Researcher: The target is the damage-inducible protein from Lactobacillaceae, possibly a single domain of it: MSHKSLAVVEYLKMNNLTISAAESLTGGLFQSTIVKYPGASKIFEGGFVTYSEWAKTKLLGVPADEIKKFGVVSNEVARSMARGCQHVMGSDIGVGFTGAAGPTTLNGKAIGTAWIGFHFDGKDHSILVNDSSLGRNDFREYCVNVAFKELSHILNMGELGNE

The starting minibinder is: DDDSEDDLIPPEALEAFLDLLGELVASDQAERPPVVHIPDPLTRAEARQLIRAIKRRFPDVPIRLYILFKDEPDEEPEFQVNGPGDLN

Backbone model:
């Protein structure tokens, strides 16, 4: 699951790219994964755990009316979190994580939904994670792992996807 | 018509998912295909049903879809729905 995190961190180091993140449901796990690797300070100065709506607005400038209109667990808020942390930290890449229980799954069960936003090179991207079968901590870990997988695509790291 | 409902995703769950996917599709204009991860394991029949439903609802939108299969839970293959070779 986390085989992409090392590759992404090494790629960022080799290319002198920096990354920051704003985490809600993942509680710092994405950033903690980055700092597992030696030399992380070259690419990672810091980031945010914005667990409340107030923290998202106060620390990242996520518009309060955007949260009201789309909900705090939304594509729009995830993208705003990514942009916000990228702007505040001055990093090349910003990543935003927001999630909670959401609409019905494909199996008819209530789901956890997570939106993961990315901001890089002035462009926004996001992904949807739709799952109800994982326990809370497994879901948080899954979200982090798929974020690193998608970063490898955003960075055009090539064919190291499924190994 | 010929698919057994006992082996398929319930219609209301499929519609709810497609509506949620539609919101992602609406926000991701032109730069990168929408990306969806469904780690709740599916049967092969459910995955085929899902891919067909995505093609029907979003026939001109490339979508990168990651699915876990009940019979191969250690693999998470990517399906490029409506990709360059799949635009029929």
């Amino acid at each position: 699951m986390s085989h992409k995190s090392l590759a992404v961190v090494e790629y960022l180091k080799m290319n002198n790219l920096t990354i920051s993140a704003a985490e809600s449901l993942t509680g710092g796990l994405f950033q903690s994964t980055i700092v597992k690797y030696p030399g992380a300070s070259k690419i990672f100065e810091g980031g945010f755990v914005t667990y409340s709506e107030w923290a998202k607005t106060k620390l990242l400038g996520v518009p309060a009316d955007e949260i009201k209109k789309f909900g705090v667990v939304s594509n729009e808020v995830a993208r705003s979190m990514a942009r916000g942390c990228q702007h505040v930290m001055g990093s090349d890449i910003g990543v935003g994580f927001t999630g909670a229980a959401g609409p019905t799954t494909l199996n008819g069960k209530a789901i956890g939904t997570a939106w993961i936003g990315f901001h890089f090179d002035g462009k926004d991207h996001s992904i949807l994670v739709n799952d109800s079968s994982l326990g809370r901590n497994d879901f948080r870990e899954y979200c982090v792992n798929v974020a690193f997988k998608e970063l490898s695509h955003i960075l055009n790291m090539g064919e190291l996807g499924n190994e | 018509d010929d698919d057994s409902e006992d082996d398929l995703i319930p219609p209301e769950a499929l519609e709810a998912f497609l509506d949620l996917l539609g919101e992602l599709v609406a926000s991701d204009q032109a730069e990168r295909p929408p990306v969806v991860h469904i780690p709740d394991p599916l049967t092969r029949a459910e995955a085929r049903q899902l891919i067909r439903a995505i093609k029907r609802r979003f026939p001109d939108v490339p979508i990168r879809l990651y699915i876990l299969f009940k019979d191969e839970p250690d693999e998470e293959p990517e399906f490029q729905v409506n990709g360059p070779g799949d635009l029929n």

Modeller: Every structure and binding outcome here is predicted, and none is measured.

Researcher: Binder loop residue R32 rests against target H125 and I154, hydrogen-bonding to the latter's backbone. Can the R32G design out-bind the starting one?

Modeller: No, it is predicted to tie, so the start remains the incumbent. Glycine makes no lasting contact, suggesting that this design can spare the arginine.

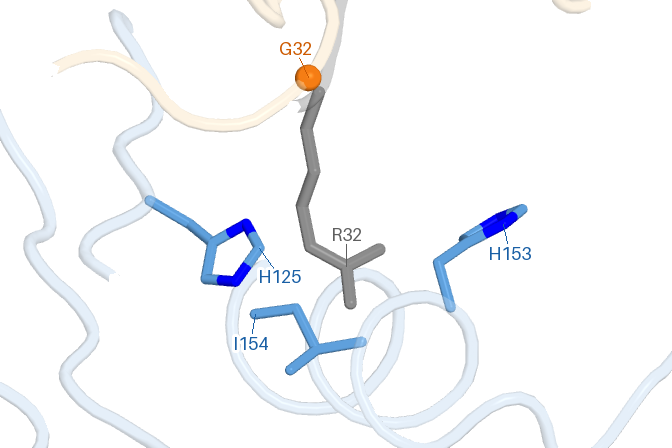
R32G is shown with target H125, H153 and I154, the old side chain in gray, the new residue in orange and the target in blue. In every panel, a dashed line is a polar contact in that particular model; the text follows the consensus of the predictions, so the two can differ.

Researcher: L20, in the binder's second helix, only grazes target T113, W115, L128 and N130. Would L20V be worth keeping?

Modeller: Not especially; predicted binding barely changes, and leucine stays. Valine settles against W115 and L128, so either hydrophobic side chain seems adequate.

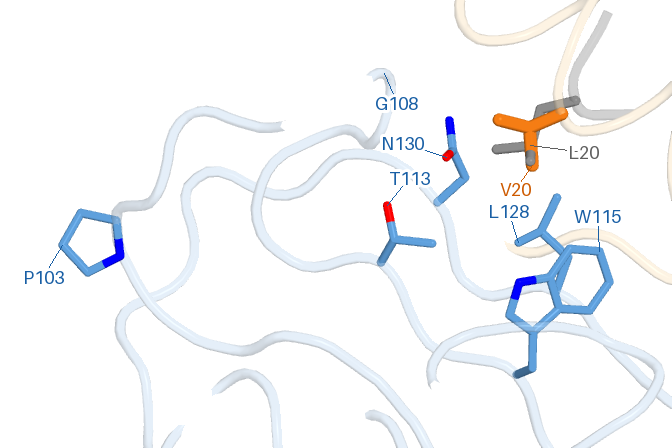
L20V is shown with target T113, W115, L128 and N130.

Researcher: H37, on the binder's first strand, pairs backbones with target L128 and N130, touches V129, Y142 and V146, and hydrogen-bonds to Y142. Tell me plainly whether H37Y helps or harms.

Modeller: It helps predicted binding and becomes the incumbent. Tyrosine keeps the pairing and packing, also reaches target I127, K149 and E150, and hydrogen-bonds to E150 instead of Y142. The larger ring probably fills the space between the target's strand and helix better.

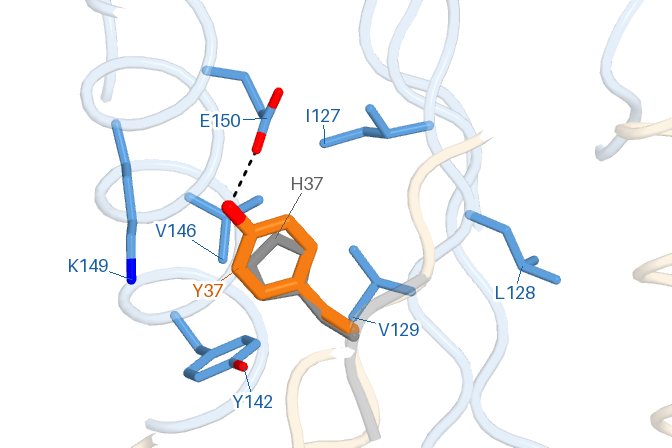
H37Y is shown with target I127, V129, Y142, V146, K149 and E150.

Researcher: On the same strand, binder V35 touches target I127 and E150 and pairs with L128. Is V35M predicted to be the better binder?

Modeller: No, it is predicted comparable, so valine stays. Methionine preserves the I127 contact and backbone pairing, which may be what matters here.

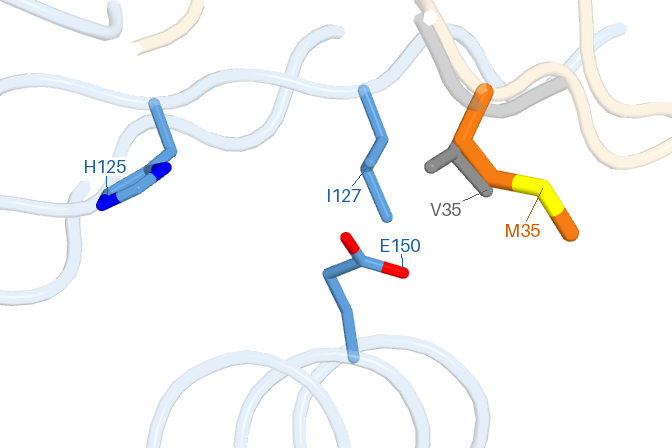
V35M is shown with target H125, I127 and E150.

Researcher: Binder loop residue D40 hydrogen-bonds to target S132 and S133, near the similarly charged D131. What does D40P do to affinity?

Modeller: It lowers predicted affinity and is dropped. Proline touches D131 but loses the serine hydrogen bonds, and binder Y37 loses target E150. Those losses, perhaps with a stiffer loop, seem to outweigh any relief from repulsion.

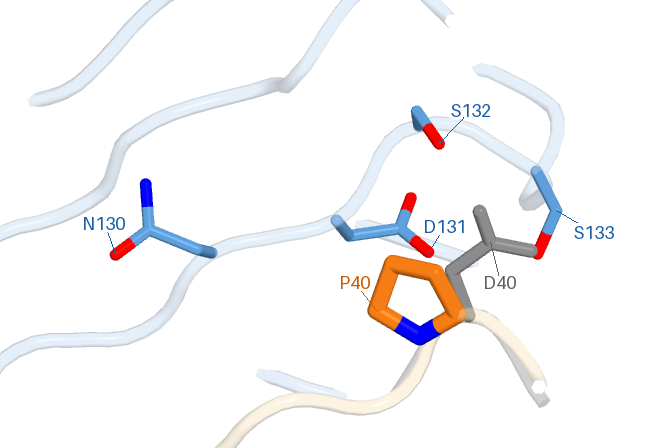
D40P is shown with target D131, S132 and S133.

Researcher: Binder F17, in the second helix, lies against target N130, while binder V35 meets I127, L128 and E150. If built, would a design with F17G and V35H beat the incumbent?

Modeller: Probably not; it is predicted to fall far short, and neither is kept. No reliable bound arrangement emerges, leaving no contacts to interpret. Glycine might loosen the helix, or histidine might fit poorly, but their effects cannot be separated.

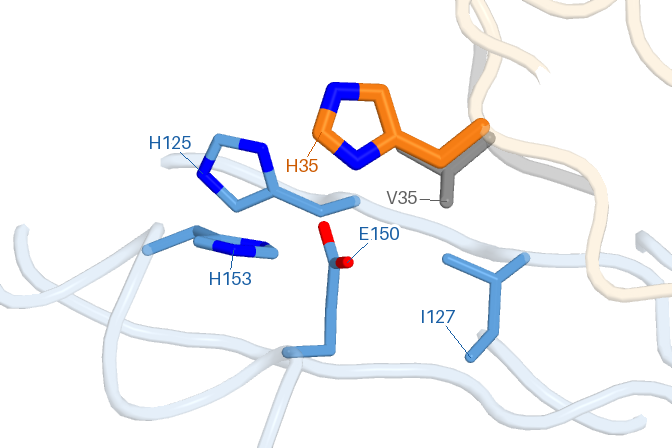
V35H is shown with target H125, I127, E150 and H153.

Researcher: Binder loop residue Q29 hydrogen-bonds to target H125 and S126. R64, on the binder's second strand, forms a salt bridge with target E150 and a hydrogen bond with H153. Can Q29L with R64L out-bind the incumbent?

Modeller: No, predicted binding falls far short, so both are discarded. Neither leucine holds a target contact. Losing polar partners is the likely cost, though each substitution's share is unknown.

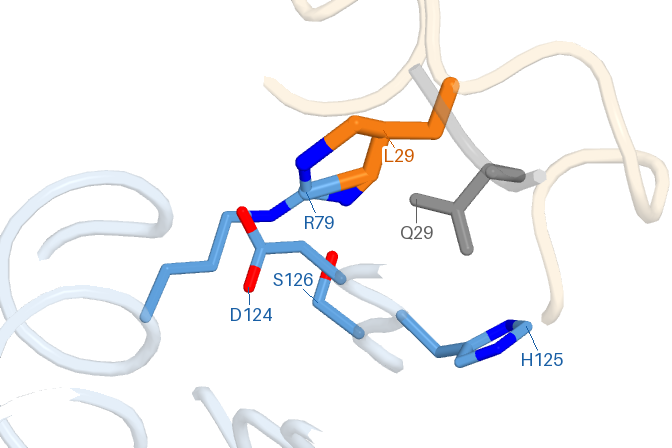
Q29L is shown with target R79, H125 and S126.

Researcher: Binder Y37 lies between the target's strand and helix, hydrogen-bonded to E150. Would Y37F be worth adopting?

Modeller: Not especially; modelled binding barely changes, and tyrosine stays. Phenylalanine loses E150 but retains the other packing and the backbone pairing, suggesting that the ring matters more than its hydroxyl.

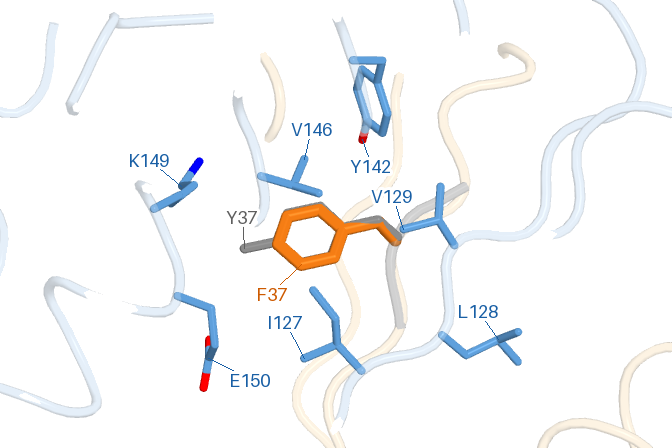
Y37F is shown with target I127, Y142, V146 and E150.

Researcher: Binder R32 now touches target H125 and I154 and bonds to the backbones of H153 and I154. Does R32N help or harm?

Modeller: It harms predicted binding, so arginine stays. Asparagine keeps only H125, while binder D28 and Q29 lose hydrogen bonds to target R79 and S126, respectively. Since glycine is tolerated in the starting design, this wider loop disturbance may matter more than shortening alone.

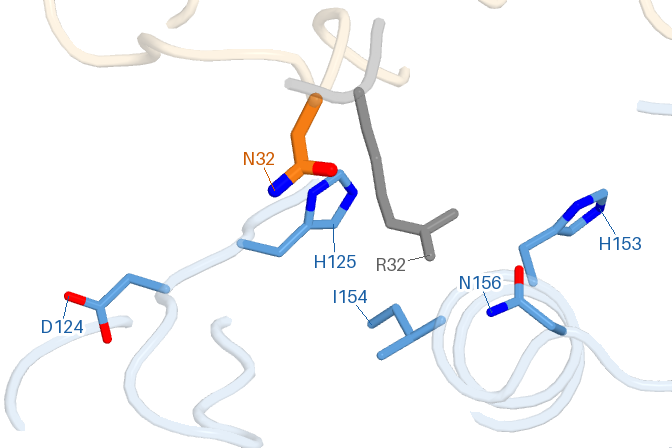
R32N is shown with target H125, H153 and I154.

Researcher: Binder loop residue L68 has no persistent contact with the target. Is L68I predicted to bind better?

Modeller: Yes, it is predicted better and becomes the incumbent. Isoleucine makes no lasting contact either, although binder L24 gains one with target I127. The effect may be indirect; the contacts do not really explain it.

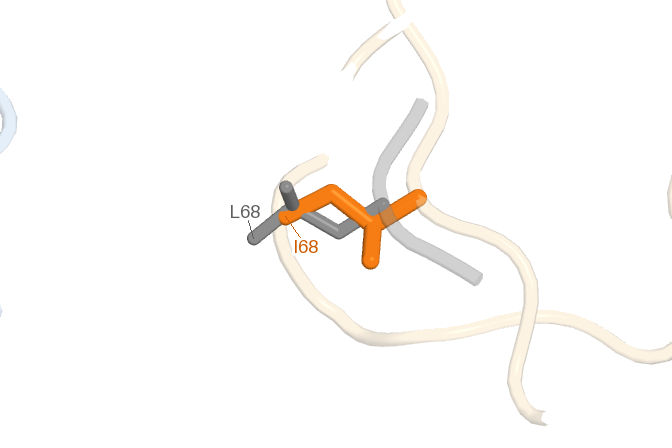
L68I is shown with no target residue near enough to draw.

Researcher: Binder R64 still engages target E150 and H153. Tell me what R64E does to affinity.

Modeller: It lowers computed affinity and is dropped. Glutamate loses both partners, and a new salt bridge from binder R32 to E150 apparently cannot compensate. Leucine also loses these contacts, so the missing arginine may matter as much as repulsion from E150.

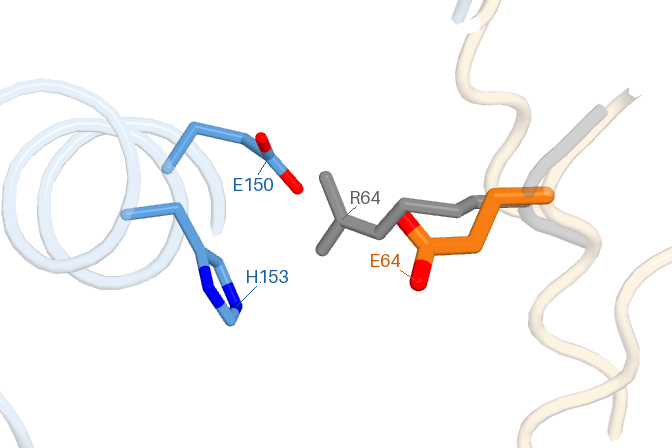
R64E is shown with target E150 and H153.

Researcher: Binder R32 contacts target H125, H153 and I154. If R32G were built alongside H37Y and L68I, would it beat the incumbent?

Modeller: Probably not; it is expected to fall short, and arginine stays. Glycine loses those contacts, binder Q29 loosens its hold on target H125 and S126, and binder L24 leaves I127. Given the earlier tie, arginine's value seems to depend on the surrounding design.

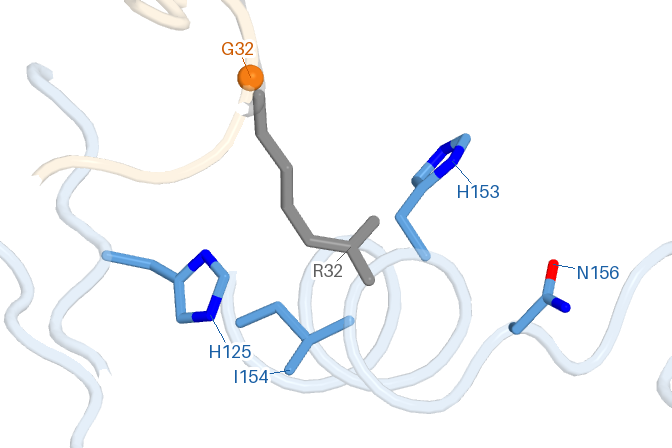
R32G is shown with target H125, H153, I154 and N156.

Researcher: Binder V35 sits against target I127 and the acidic E150. Can V35K out-bind the incumbent?

Modeller: No, it is predicted far worse and is discarded. Lysine keeps the backbone pairing and bonds to target E150 and H153, but gives up I127, while binder R64 loses its own bonds to E150 and H153. Lysine probably sacrifices hydrophobic packing only to compete for partners already taken.

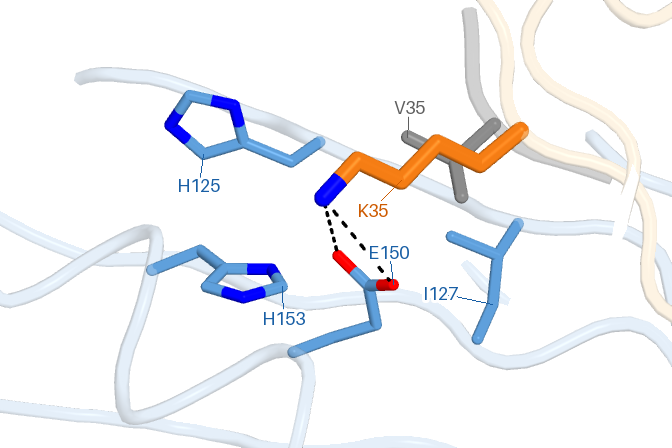
V35K is shown with target I127, E150 and H153.

Researcher: E23, in the binder's second helix, lies near another negative charge, target E76. Would E23D be worth keeping?

Modeller: Not especially; predicted binding is about level, so glutamate stays. The shorter aspartate touches target W115 and its backbone hydrogen-bonds to N75, apparently for little net benefit.

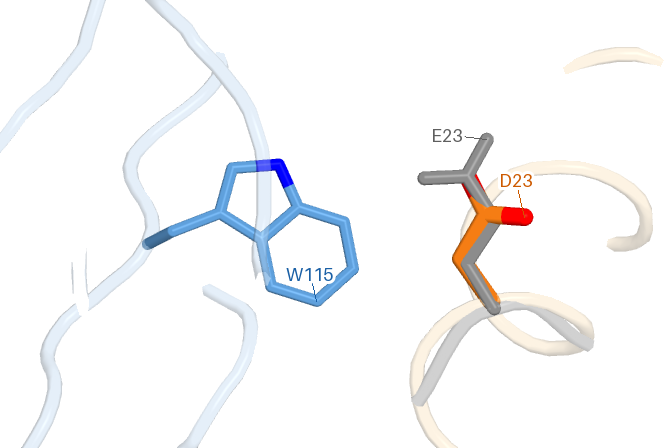
E23D is shown with target W115.

Researcher: Binder loop residue P39 touches target V129, D131, L134 and Y142. Its neighbour D40 hydrogen-bonds to target S133 and, through its backbone, to the like-charged D131. Do P39A and D40S together help or harm?

Modeller: They help predicted binding, and both enter the incumbent. Alanine pairs backbones with target N130 and touches D131, F139 and Y142, while serine hydrogen-bonds to D131, S132 and S133. Alanine offers the backbone NH that proline lacks, and serine removes repulsion while staying polar. Either or both could explain the gain.

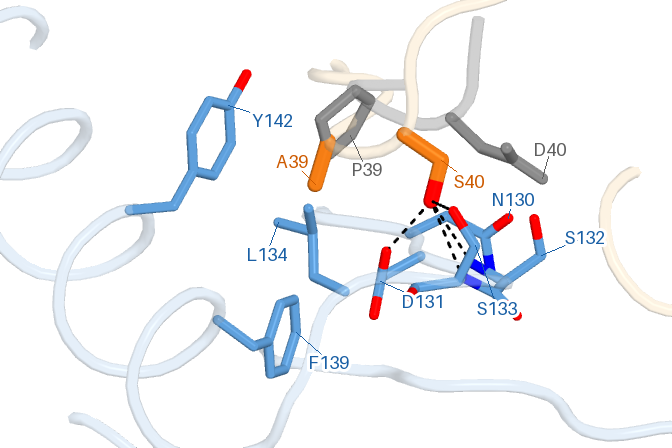
P39A and D40S are shown with target N130, D131, S132, S133, F139 and Y142.

Researcher: The binder's own E76, in a loop, touches and hydrogen-bonds to target Y142 and forms a salt bridge with K149. Is E76V predicted to be the better binder?

Modeller: No, it is predicted worse, so glutamate stays. Valine holds neither partner, probably because it lacks both reach and charge.

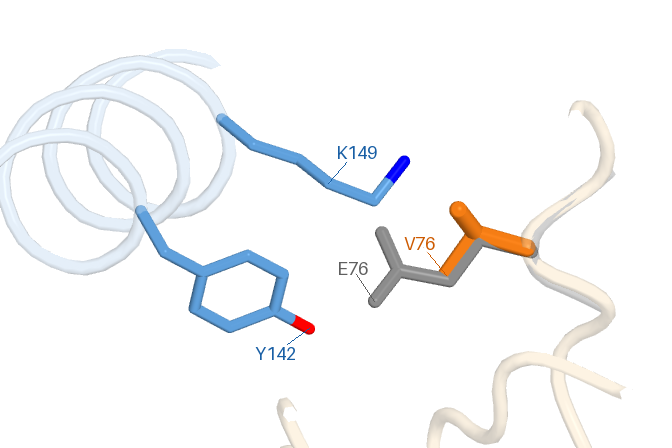
E76V is shown with target Y142 and K149.

Researcher: Binder loop residue D28 hydrogen-bonds through its backbone to target R79. What does D28K do to affinity?

Modeller: It lowers predicted affinity and is dropped. The backbone bond survives and binder E31 gains a salt bridge with target K123, so the contacts do not explain the decline. A positive charge near R79 may be unfavorable.

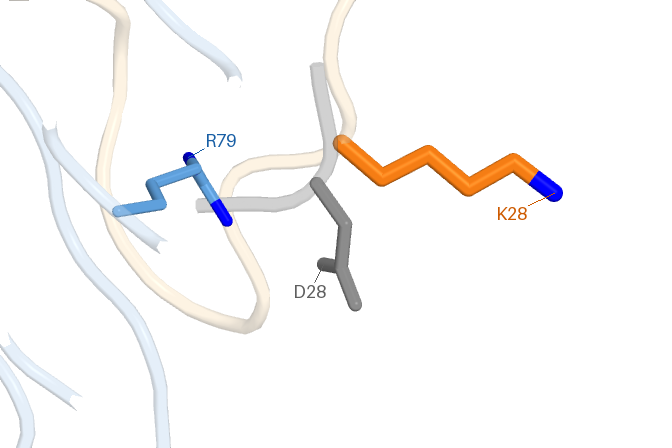
D28K is shown with target R79.

Researcher: Which design is best overall?

Modeller: The one carrying H37Y, P39A, D40S and L68I, predicted to bind far better than the start: DDDSEDDLIPPEALEAFLDLLGELVASDQAERPPVVYIASPLTRAEARQLIRAIKRRFPDVPIRLYIIFKDEPDEEPEFQVNGPGDLN

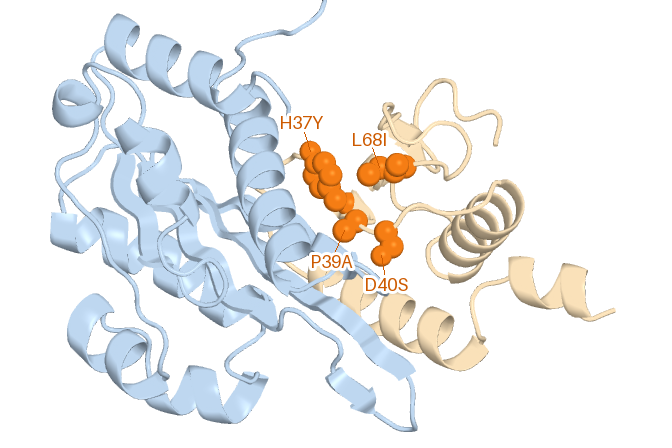
The final complex is shown with the target pale blue, the binder pale orange and the substituted side chains as orange spheres.

Researcher: What does this target want from a binder?

Modeller: The predictions favor a strand paired with target L128 and N130, carrying a hydrophobic residue at binder position 35 against I127 and a large aromatic ring at 37 against Y142 and V146. In the following binder loop, they favor alanine at 39 together with serine at 40, offering hydrogen bonds without a negative charge beside target D131.

Around that core, they favor binder R64 facing target E150, binder E76 facing Y142 and K149, and, in the improved designs, binder R32 beside H125 and I154. Hydrophobic binder residues at 20 and 24 cover target W115. Isoleucine at 68 and aspartate at 28 are preferred for less clear reasons.

They argue against lysine at binder positions 28 or 35, proline at 40, and trading the charged and polar contacts around the core for hydrophobic side chains.